# Mutating a minibinder against ribosome-binding factor A

A glycine sits partway along a helix of bacterial ribosome-binding factor A, leaving a gap in a surface lined by isoleucine, valine and leucine. That helix, a neighboring sheet and an N-terminal helix formed the site for a helical minibinder of 94 residues.

Target sequence: MTHHRRERVESLLQQEIATIISRKVADPRVEGANIVAVSISADFHLARVYYSCIYDHRDLDALQKGLDHAKAFIRNELKKVIKLRILPELAFFYDPSIKRGDDVLDLLRSLAPKDE

Starting binder: SRRRKLIEATIEVLEMFQENPEILNNLETVKFIFEFVKAAVKRFGKSMTKSERRRLKRLLKRAEKALKGSKSERKRTLMEIIKVLIPVLKRILQ

In silico complex, binder last:
């Protein structure tokens, strides 16, 4: 039961954080952020938010700083839509693996031409 | 070759999953990674030995069952597949 509830909250956080970033955060440094996954710690104090960037040549240090700067605002917006007694603190981590993995998965599933 | 480049890219992605295992705490990410390793085993299966194919297929069945299990069980079974699959792909690449 607890594992399924945590997973539902993780999915909801992923969706709501992405929406808040795209629609409500004005800082241009966060433009292009794509929320890949959210992992909540066992004690529910921390939500690790894994993100990628849709742009290939983006300054990733600036993106990280923009997300860190917007952290409190994002958390306050989450309080308006998510009914939790304790809303976890947010920490943002860059992870390109799912985006790169999706590109490669498409190739793995395609009809392969002969290796010539 | 295009096949060799695809094997190299597959290894790269598998190694990236190992670098940040915390993403495996998320069920949707686990489901994605499961589909990825399953696709890789299917695509390169003809280049694997019988023993390698049997081992990987057994691990895939365990991982599929673990999708309904605990977070730690899902993470462990997928990491085991990745650890087995990377050396197999590196041998095929040689």
């Amino acid at each position: 039961m607890t594992h399924h509830r945590r997973e539902r909250v993780e999915s909801l956080l992923q969706q709501e954080i992405a929406t808040i970033i795209s629609r409500k955060v004005a800082d241009p440094r966060v433009e292009g952020a794509n929320i890949v996954a959210v992992s909540i710690s066992a004690d529910f104090h921390l939500a690790r938010v894994y993100y990628s960037c849709i742009y290939d040549h983006r300054d990733l240090d600036a993106l990280q700083k923009g997300l860190d700067h917007a952290k409190a605002f994002i958390r306050n917006e989450l309080k308006k839509v998510i009914k939790l007694r304790i809303l976890p603190e947010l920490a943002f981590f860059y992870d390109p693996s799912i985006k790169r993995g999706d590109d490669v998965l498409d190739l793995l599933r395609s009809l392969a031409p002969k290796d010539e | 070759s295009r096949r060799r480049k695809l094997i190299e890219a597959t290894i790269e992605v598998l190694e990236m999953f190992q670098e940040n295992p915390e993403i495996l705490n998320n069920l949707e990410t686990v489901k994605f990674i499961f589909e990825f390793v399953k696709a890789a085993v299917k695509r390169f299966g003809k280049s694997m030995t019988k023993s390698e194919r049997r081992r990987l297929k057994r691990l895939l069945k365990r991982a599929e069952k673990a999708l309904k299990g605990s977070k730690s069980e899902r993470k462990r079974t997928l990491m085991e597949i990745i650890k087995v699959l990377i050396p197999v792909l590196k041998r095929i690449l040689q």

All structures and binding effects described here were computed, not measured. Each mutant was built from the best design so far, the incumbent, and compared with it. Mutations always refer to the binder.

## The helix face and its borders

The mutant p.Leu6Arg + p.Ala9Phe sharply decreased predicted affinity. In the binder's first helix, Leu6 had rested against target Leu107 and Leu108, and Ala9 against target Val104. The mutant could not be placed reliably. A charge among leucines or a ring in an alanine's space could each have been responsible.

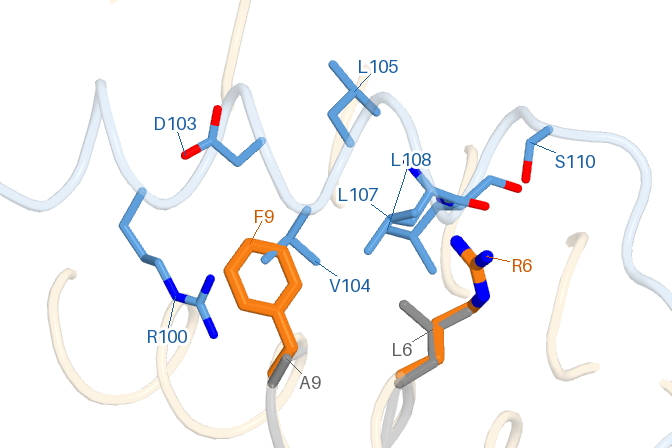
The mutant p.Leu6Arg + p.Ala9Phe is laid onto the earlier pose near target Val104, Leu107 and Leu108, with old side chains gray, new ones orange and target residues blue. In every panel, a dashed line is a polar contact in that particular model; the description keeps to bonds found in a majority of the models.

With p.Ser1Arg + p.Glu35Val, predicted affinity stayed about the same. Neither residue at position 1 touched the target steadily. In the third helix, Val35 traded the glutamate's salt bridge with target Arg109 for nonpolar contact with target Leu105, while binder Asn26 gained a hydrogen bond to target Gln14. These changes may have balanced out, and the incumbent remained.

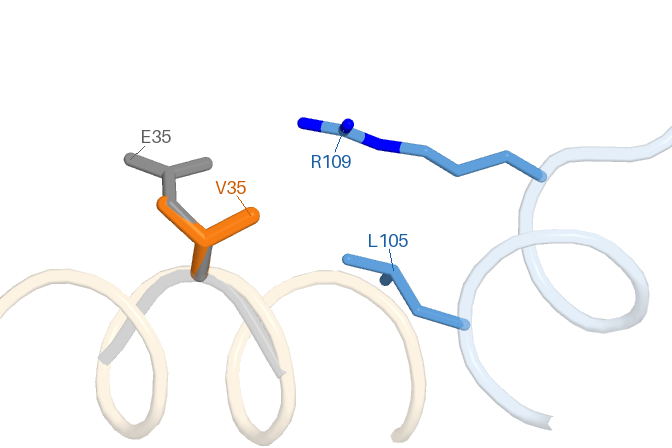
The mutation p.Glu35Val is shown near target Leu105 and Arg109, with the old binder laid onto the new pose.

For p.Leu27Phe + p.Thr29Ile, predicted affinity decreased. Near the start of the third helix, Leu27 had touched target Glu7, and Thr29 target Ile98. No dependable arrangement emerged for the mutant, so the effect of added bulk could not be separated from the loss of threonine's hydroxyl.

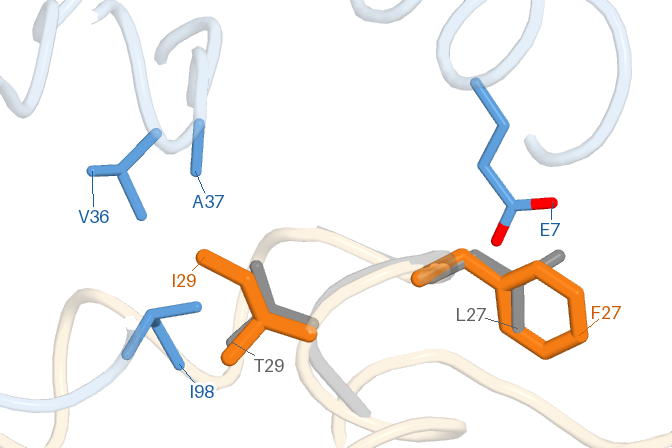
The mutant p.Leu27Phe + p.Thr29Ile is laid onto the earlier pose beside target Glu7, Val36 and Ile98.

The pair p.Asn25Lys + p.Phe36Ser caused a large decrease in predicted affinity. Asn25, in the second helix, had hydrogen-bonded to target Ser39. Phe36, in the third, had covered target Gly101, Val104, Leu105 and Leu108. The mutant's placement was uncertain. A small polar serine would cover that greasy patch poorly, although the lysine may also have contributed.

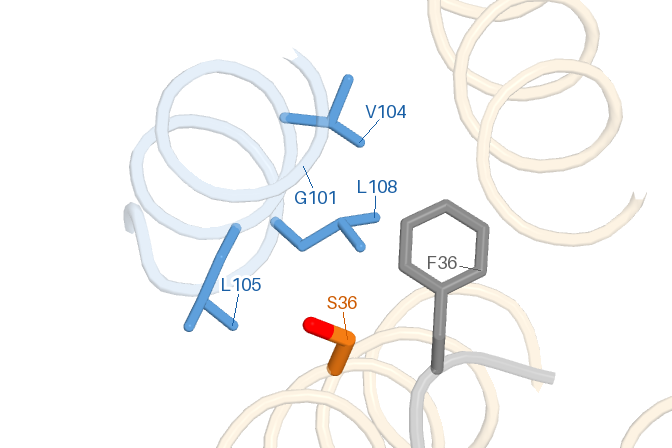
The mutation p.Phe36Ser is shown with target Gly101, Val104, Leu105 and Leu108.

On its own, p.Phe17Ser decreased predicted affinity steeply. The ring had lain against target Ser97 from the binder's first helix, and without it no trustworthy complex was found. Its bulk probably filled space at the interface or supported the binder's own fold.

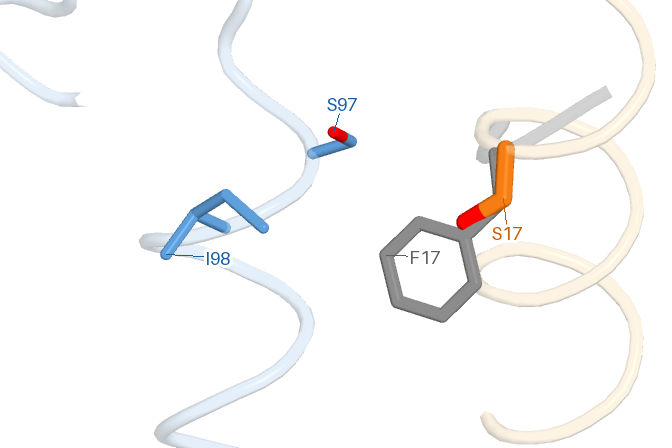
The mutant p.Phe17Ser is laid onto the earlier pose near target Ser97 and Ile98.

Under p.Asn25Asp + p.Phe36Trp, predicted affinity decreased greatly. The mutations altered the hydrogen-bond partner of target Ser39 and the ring over target Gly101, and the binding geometry became unclear. Tryptophan may have been too large there, but the new negative charge was another possible cause.

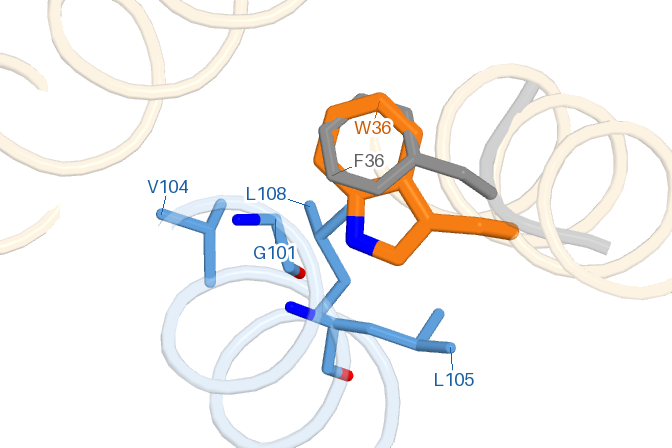
The mutation p.Phe36Trp is shown on the earlier pose against target Gly101, Val104, Leu105 and Leu108.

Combining p.Phe36Glu + p.Phe44Trp decreased predicted affinity by a wide margin. Both phenylalanines had touched target Leu108, and the mutant had no reliable placement. Burying a carboxylate among nonpolar side chains is usually costly, which made Glu36 a plausible but unproven cause. The starting design was still the incumbent.

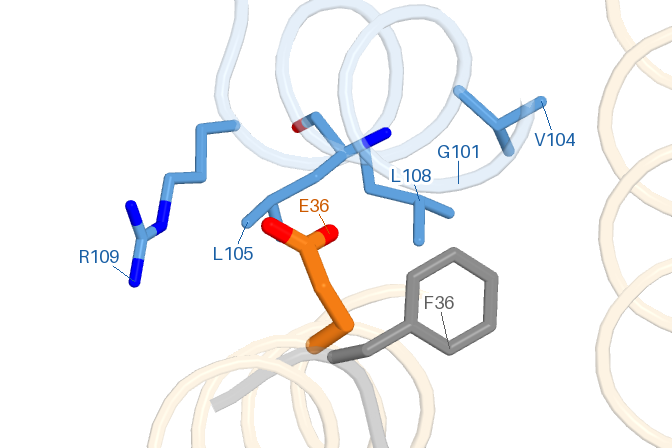
The mutation p.Phe36Glu is shown on the earlier pose near target Gly101, Leu105, Leu108 and Arg109.

## Charged residues around the site

The mutant p.Ala63Met + p.Lys71Arg produced a large increase in predicted affinity and became the incumbent. In the fifth helix, Lys71 had sat near a like charge, target Arg6. Arg71 instead lay against target Glu7 and formed salt bridges with it and Glu10, while binder Arg74 lost its bridge to Glu7. Elsewhere, binder Glu22 settled against target Ser39, Ile23 shifted from target Asp95 to Val36, and Asn26 bonded to target Gln14.

Arginine's broad guanidinium group suits neighboring carboxylates, making it the likelier contributor. Position 63, in the fourth helix, had no steady contact before or after, but an indirect effect of methionine was not excluded.

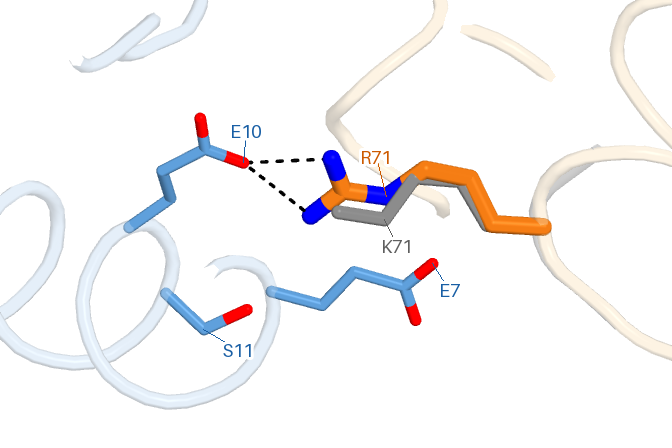
The mutation p.Lys71Arg is shown near target Glu7, Glu10 and Ser11, with the old binder laid onto the new pose.

After p.Glu12Tyr, predicted affinity decreased sharply. Glu12, in the first helix, had formed a salt bridge with target Arg100, which the neutral tyrosine only grazed. Binder Ala9 also lost contact with target Val104, and binder Asn20 and Glu22 lost interactions with target Tyr50. The charge pair may therefore have helped position a wider stretch of the interface.

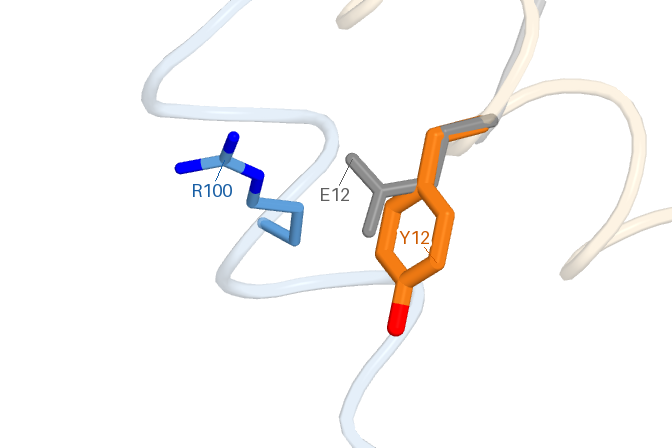
The mutation p.Glu12Tyr is shown beside target Arg100.

The substitution p.Glu35Gln led to a large decrease in predicted affinity. The amide could not preserve the salt bridge with target Arg109, and the mutant could not be positioned with confidence. Yet valine had given up that bridge in an earlier mutant without a net penalty, so the contacts did not explain this result.

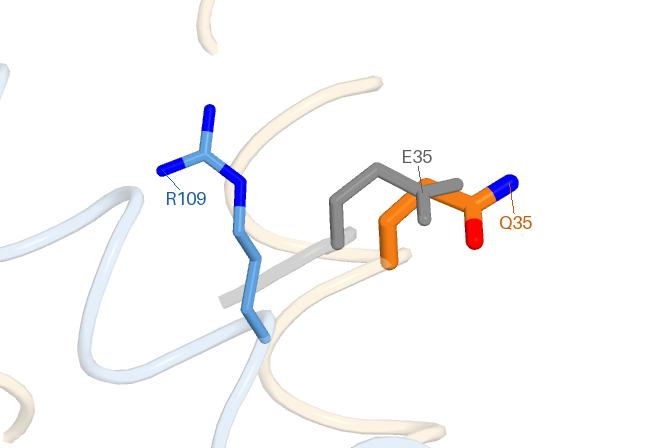
The mutation p.Glu35Gln is shown beside target Arg109.

## Over the glycine and along the sheet

With p.Phe32Leu, predicted affinity decreased greatly. From the third helix, Phe32 had spanned target Ile98, Gly101, Asp102 and Leu105, whereas the mutant had no well-defined placement. Leucine kept the nonpolar character, so the ring's size and flatness probably mattered. Glycine has no side chain and lets a ring lie close to the helix backbone.

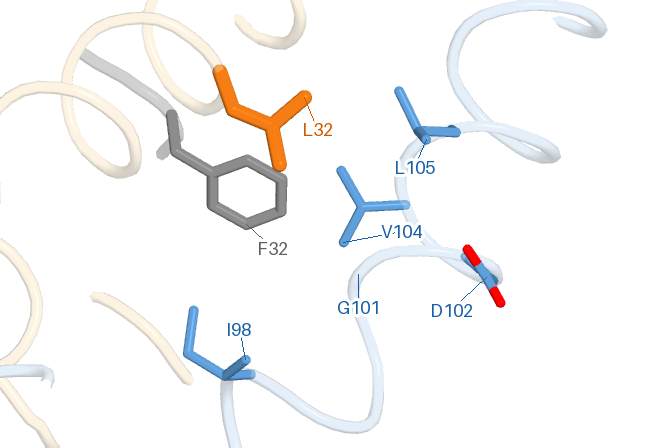
The mutation p.Phe32Leu is shown with target Ile98, Gly101, Asp102 and Leu105.

The pair p.Phe17Trp + p.Glu22Asp increased predicted affinity, and both were carried forward. Trp17 kept the contact with target Ser97, added a hydrogen bond to it and reached Gly101. In the second helix, the shorter Asp22 retained glutamate's packing and hydrogen bonds with target Ser39 and Tyr50. Binder Met16 lost contact with target Arg100, and Thr29 lost a hydrogen bond to the backbone of target Val36. The larger, hydrogen-bonding indole offered the clearer explanation, though neither mutation was tested alone.

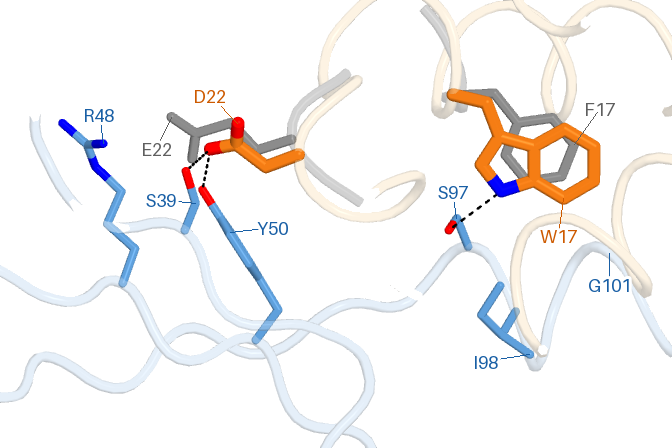
The mutations p.Phe17Trp + p.Glu22Asp are shown with target Ser39, Tyr50, Ser97 and Gly101.

Predicted affinity hardly moved with p.Phe36Leu, which was not retained. Leucine covered target Gly101, Val104, Leu105 and Leu108 as phenylalanine had, although binder Val13 lost contact with Gly101 and Val104. Unlike position 32, this position seemed to need only a nonpolar side chain of suitable size.

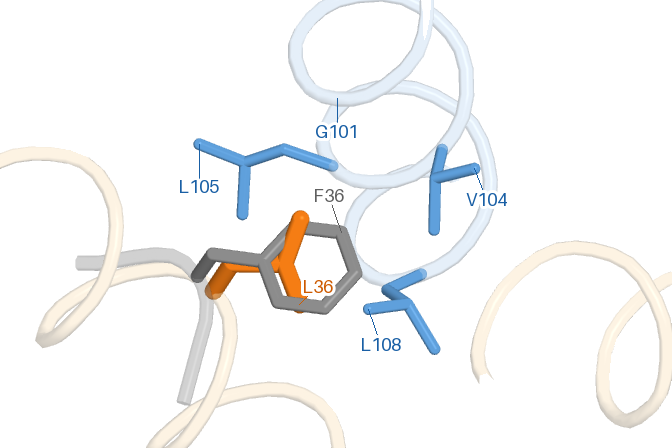
The mutation p.Phe36Leu is shown with target Gly101, Val104, Leu105 and Leu108.

The single mutation p.Thr29Asn increased predicted affinity and gave a new incumbent. Thr29 had by then only brushed target Val36 and Ile98. Asn29 hydrogen-bonded to the Val36 backbone and rested against Ile98, probably because its amide reached farther than threonine's hydroxyl. The isoleucine tried earlier had no such polar group. Binder Trp17 and Ile23 also gained contact with target Ile98, and Asn20 bonded to target Asp95, while Val13 lost contact with target Val104.

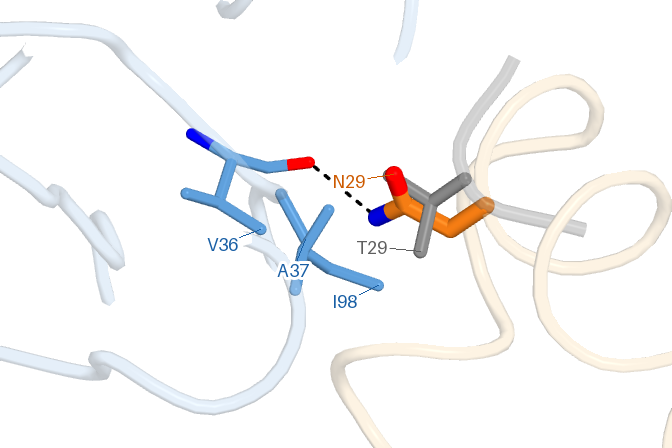
The mutation p.Thr29Asn is shown with target Val36, Ala37 and Ile98.

## The binder's first and third helices

For p.Leu6Tyr + p.Asn20Leu, the decrease in predicted affinity was large. Tyr6 touched target Leu107 but no longer Leu108. In the loop after the first helix, Leu20 stayed against target Tyr50 but could not make asparagine's hydrogen bond to target Asp95. Binder Ile23 lost target Val36, while Val13 regained target Val104. Either poorer nonpolar fit or the missing hydrogen bond could have driven the decrease.

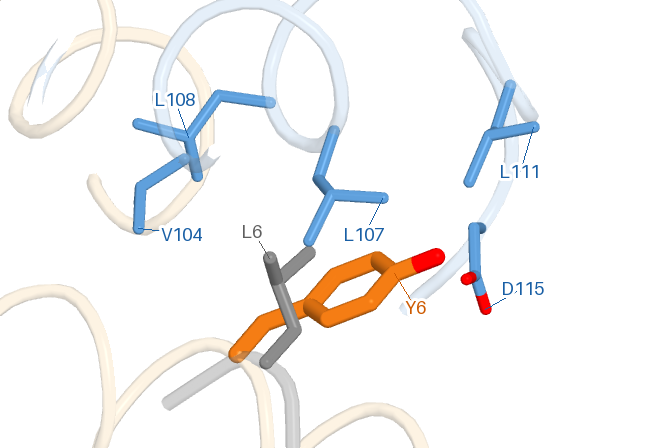
The mutation p.Leu6Tyr is shown near target Val104, Leu107 and Leu108.

The mutant p.Ala9Val + p.Lys46Arg left predicted affinity essentially unchanged, and the incumbent stood. Ala9 had only skimmed target Arg100 and Val104, whereas valine made fuller contact with Val104. Position 46, in the third helix, had no steady contact with either side chain. A little extra nonpolar contact apparently brought no net benefit.

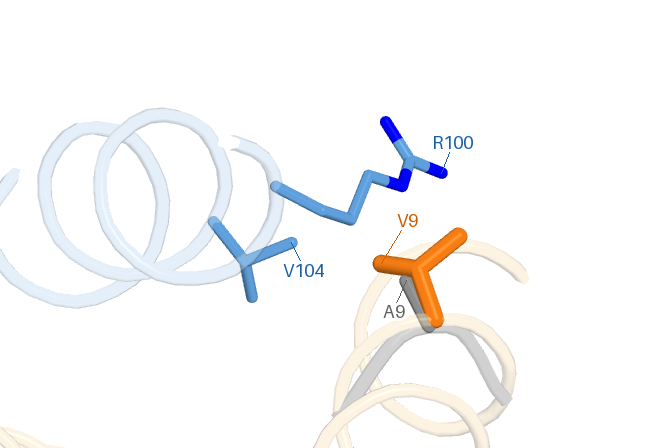
The mutation p.Ala9Val is shown beside target Arg100 and Val104.

With p.Glu35Ala, predicted affinity held steady, so glutamate stayed. Alanine gave up the salt bridge with target Arg109 and made only glancing contact with it and Leu105. The bridge seemed dispensable, perhaps because water competes well for charges at the edge of an interface.

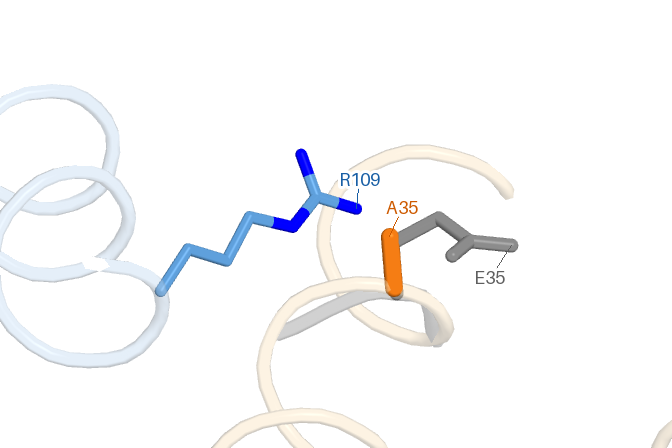
The mutation p.Glu35Ala is shown beside target Arg109.

Introducing p.Glu35Leu made no appreciable difference to predicted affinity, and it was not adopted. Leucine also lost the bridge and, despite being larger than alanine, scarcely reached target Leu105 and Arg109. Lost charge alone thus seemed an unlikely explanation for the glutamine result, although that mutant had come from an earlier incumbent.

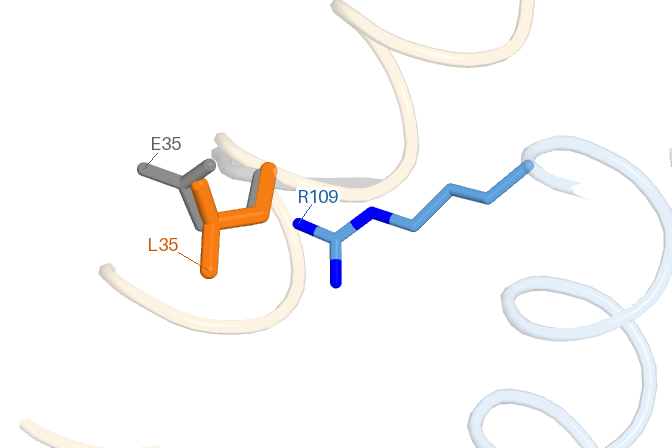
The mutation p.Glu35Leu is shown beside target Arg109.

The combination p.Trp17Tyr + p.Phe44Tyr gave about the same predicted affinity and did not displace the incumbent. Tyr17 lay against target Ser97 and hydrogen-bonded to its backbone, but lacked tryptophan's reach to Ile98 and Gly101. Tyr44 kept the contact with target Leu108. Binder Val13 regained target Val104, while Ile23 lost target Tyr50 and Asp95, and Asn26 lost its bond to target Gln14. An aromatic ring able to hydrogen-bond may have been sufficient at position 17.

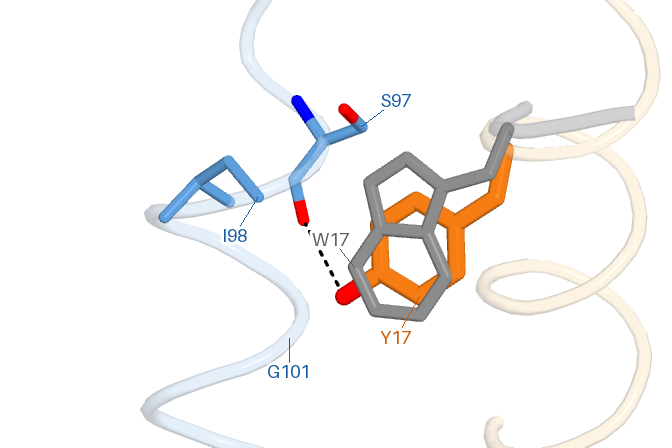
The mutation p.Trp17Tyr is shown with target Ser97, Ile98 and Gly101.

## The interface as a whole

The best design carried p.Phe17Trp + p.Glu22Asp + p.Thr29Asn + p.Ala63Met + p.Lys71Arg. Its interface was modelled with confidence, and its predicted affinity was greatly increased over the start.

Final binder: SRRRKLIEATIEVLEMWQENPDILNNLENVKFIFEFVKAAVKRFGKSMTKSERRRLKRLLKRMEKALKGSRSERKRTLMEIIKVLIPVLKRILQ

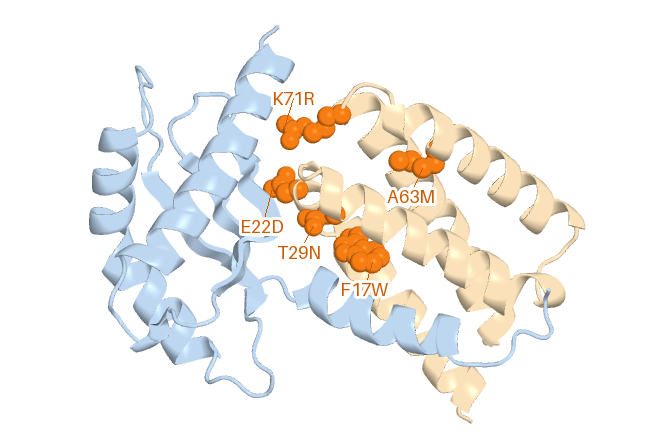
The whole final complex is shown with the target pale blue, the binder pale orange and side chains that differ from the start as orange spheres.

The predictions favored close nonpolar cover for the target helix around Gly101: phenylalanine at binder position 32, phenylalanine or leucine at 36, and an aromatic at 17, preferably one able to hydrogen-bond to target Ser97. Around that core, they favored Glu12 opposite target Arg100 and Asn29 against the backbone of target Val36. Arg71 opposite target Glu7 and Glu10, and Asp22 beside target Ser39 and Tyr50, belonged to favored pairs of mutations, so their individual value was less certain.

The predictions argued against serine at 17, leucine at 32, tyrosine at 12 and glutamine at 35, although position 35 tolerated nonpolar residues. On the weaker evidence of double mutants, they also favored keeping Leu6 and Asn20, keeping position 9 small, and avoiding serine, glutamate or tryptophan at 36.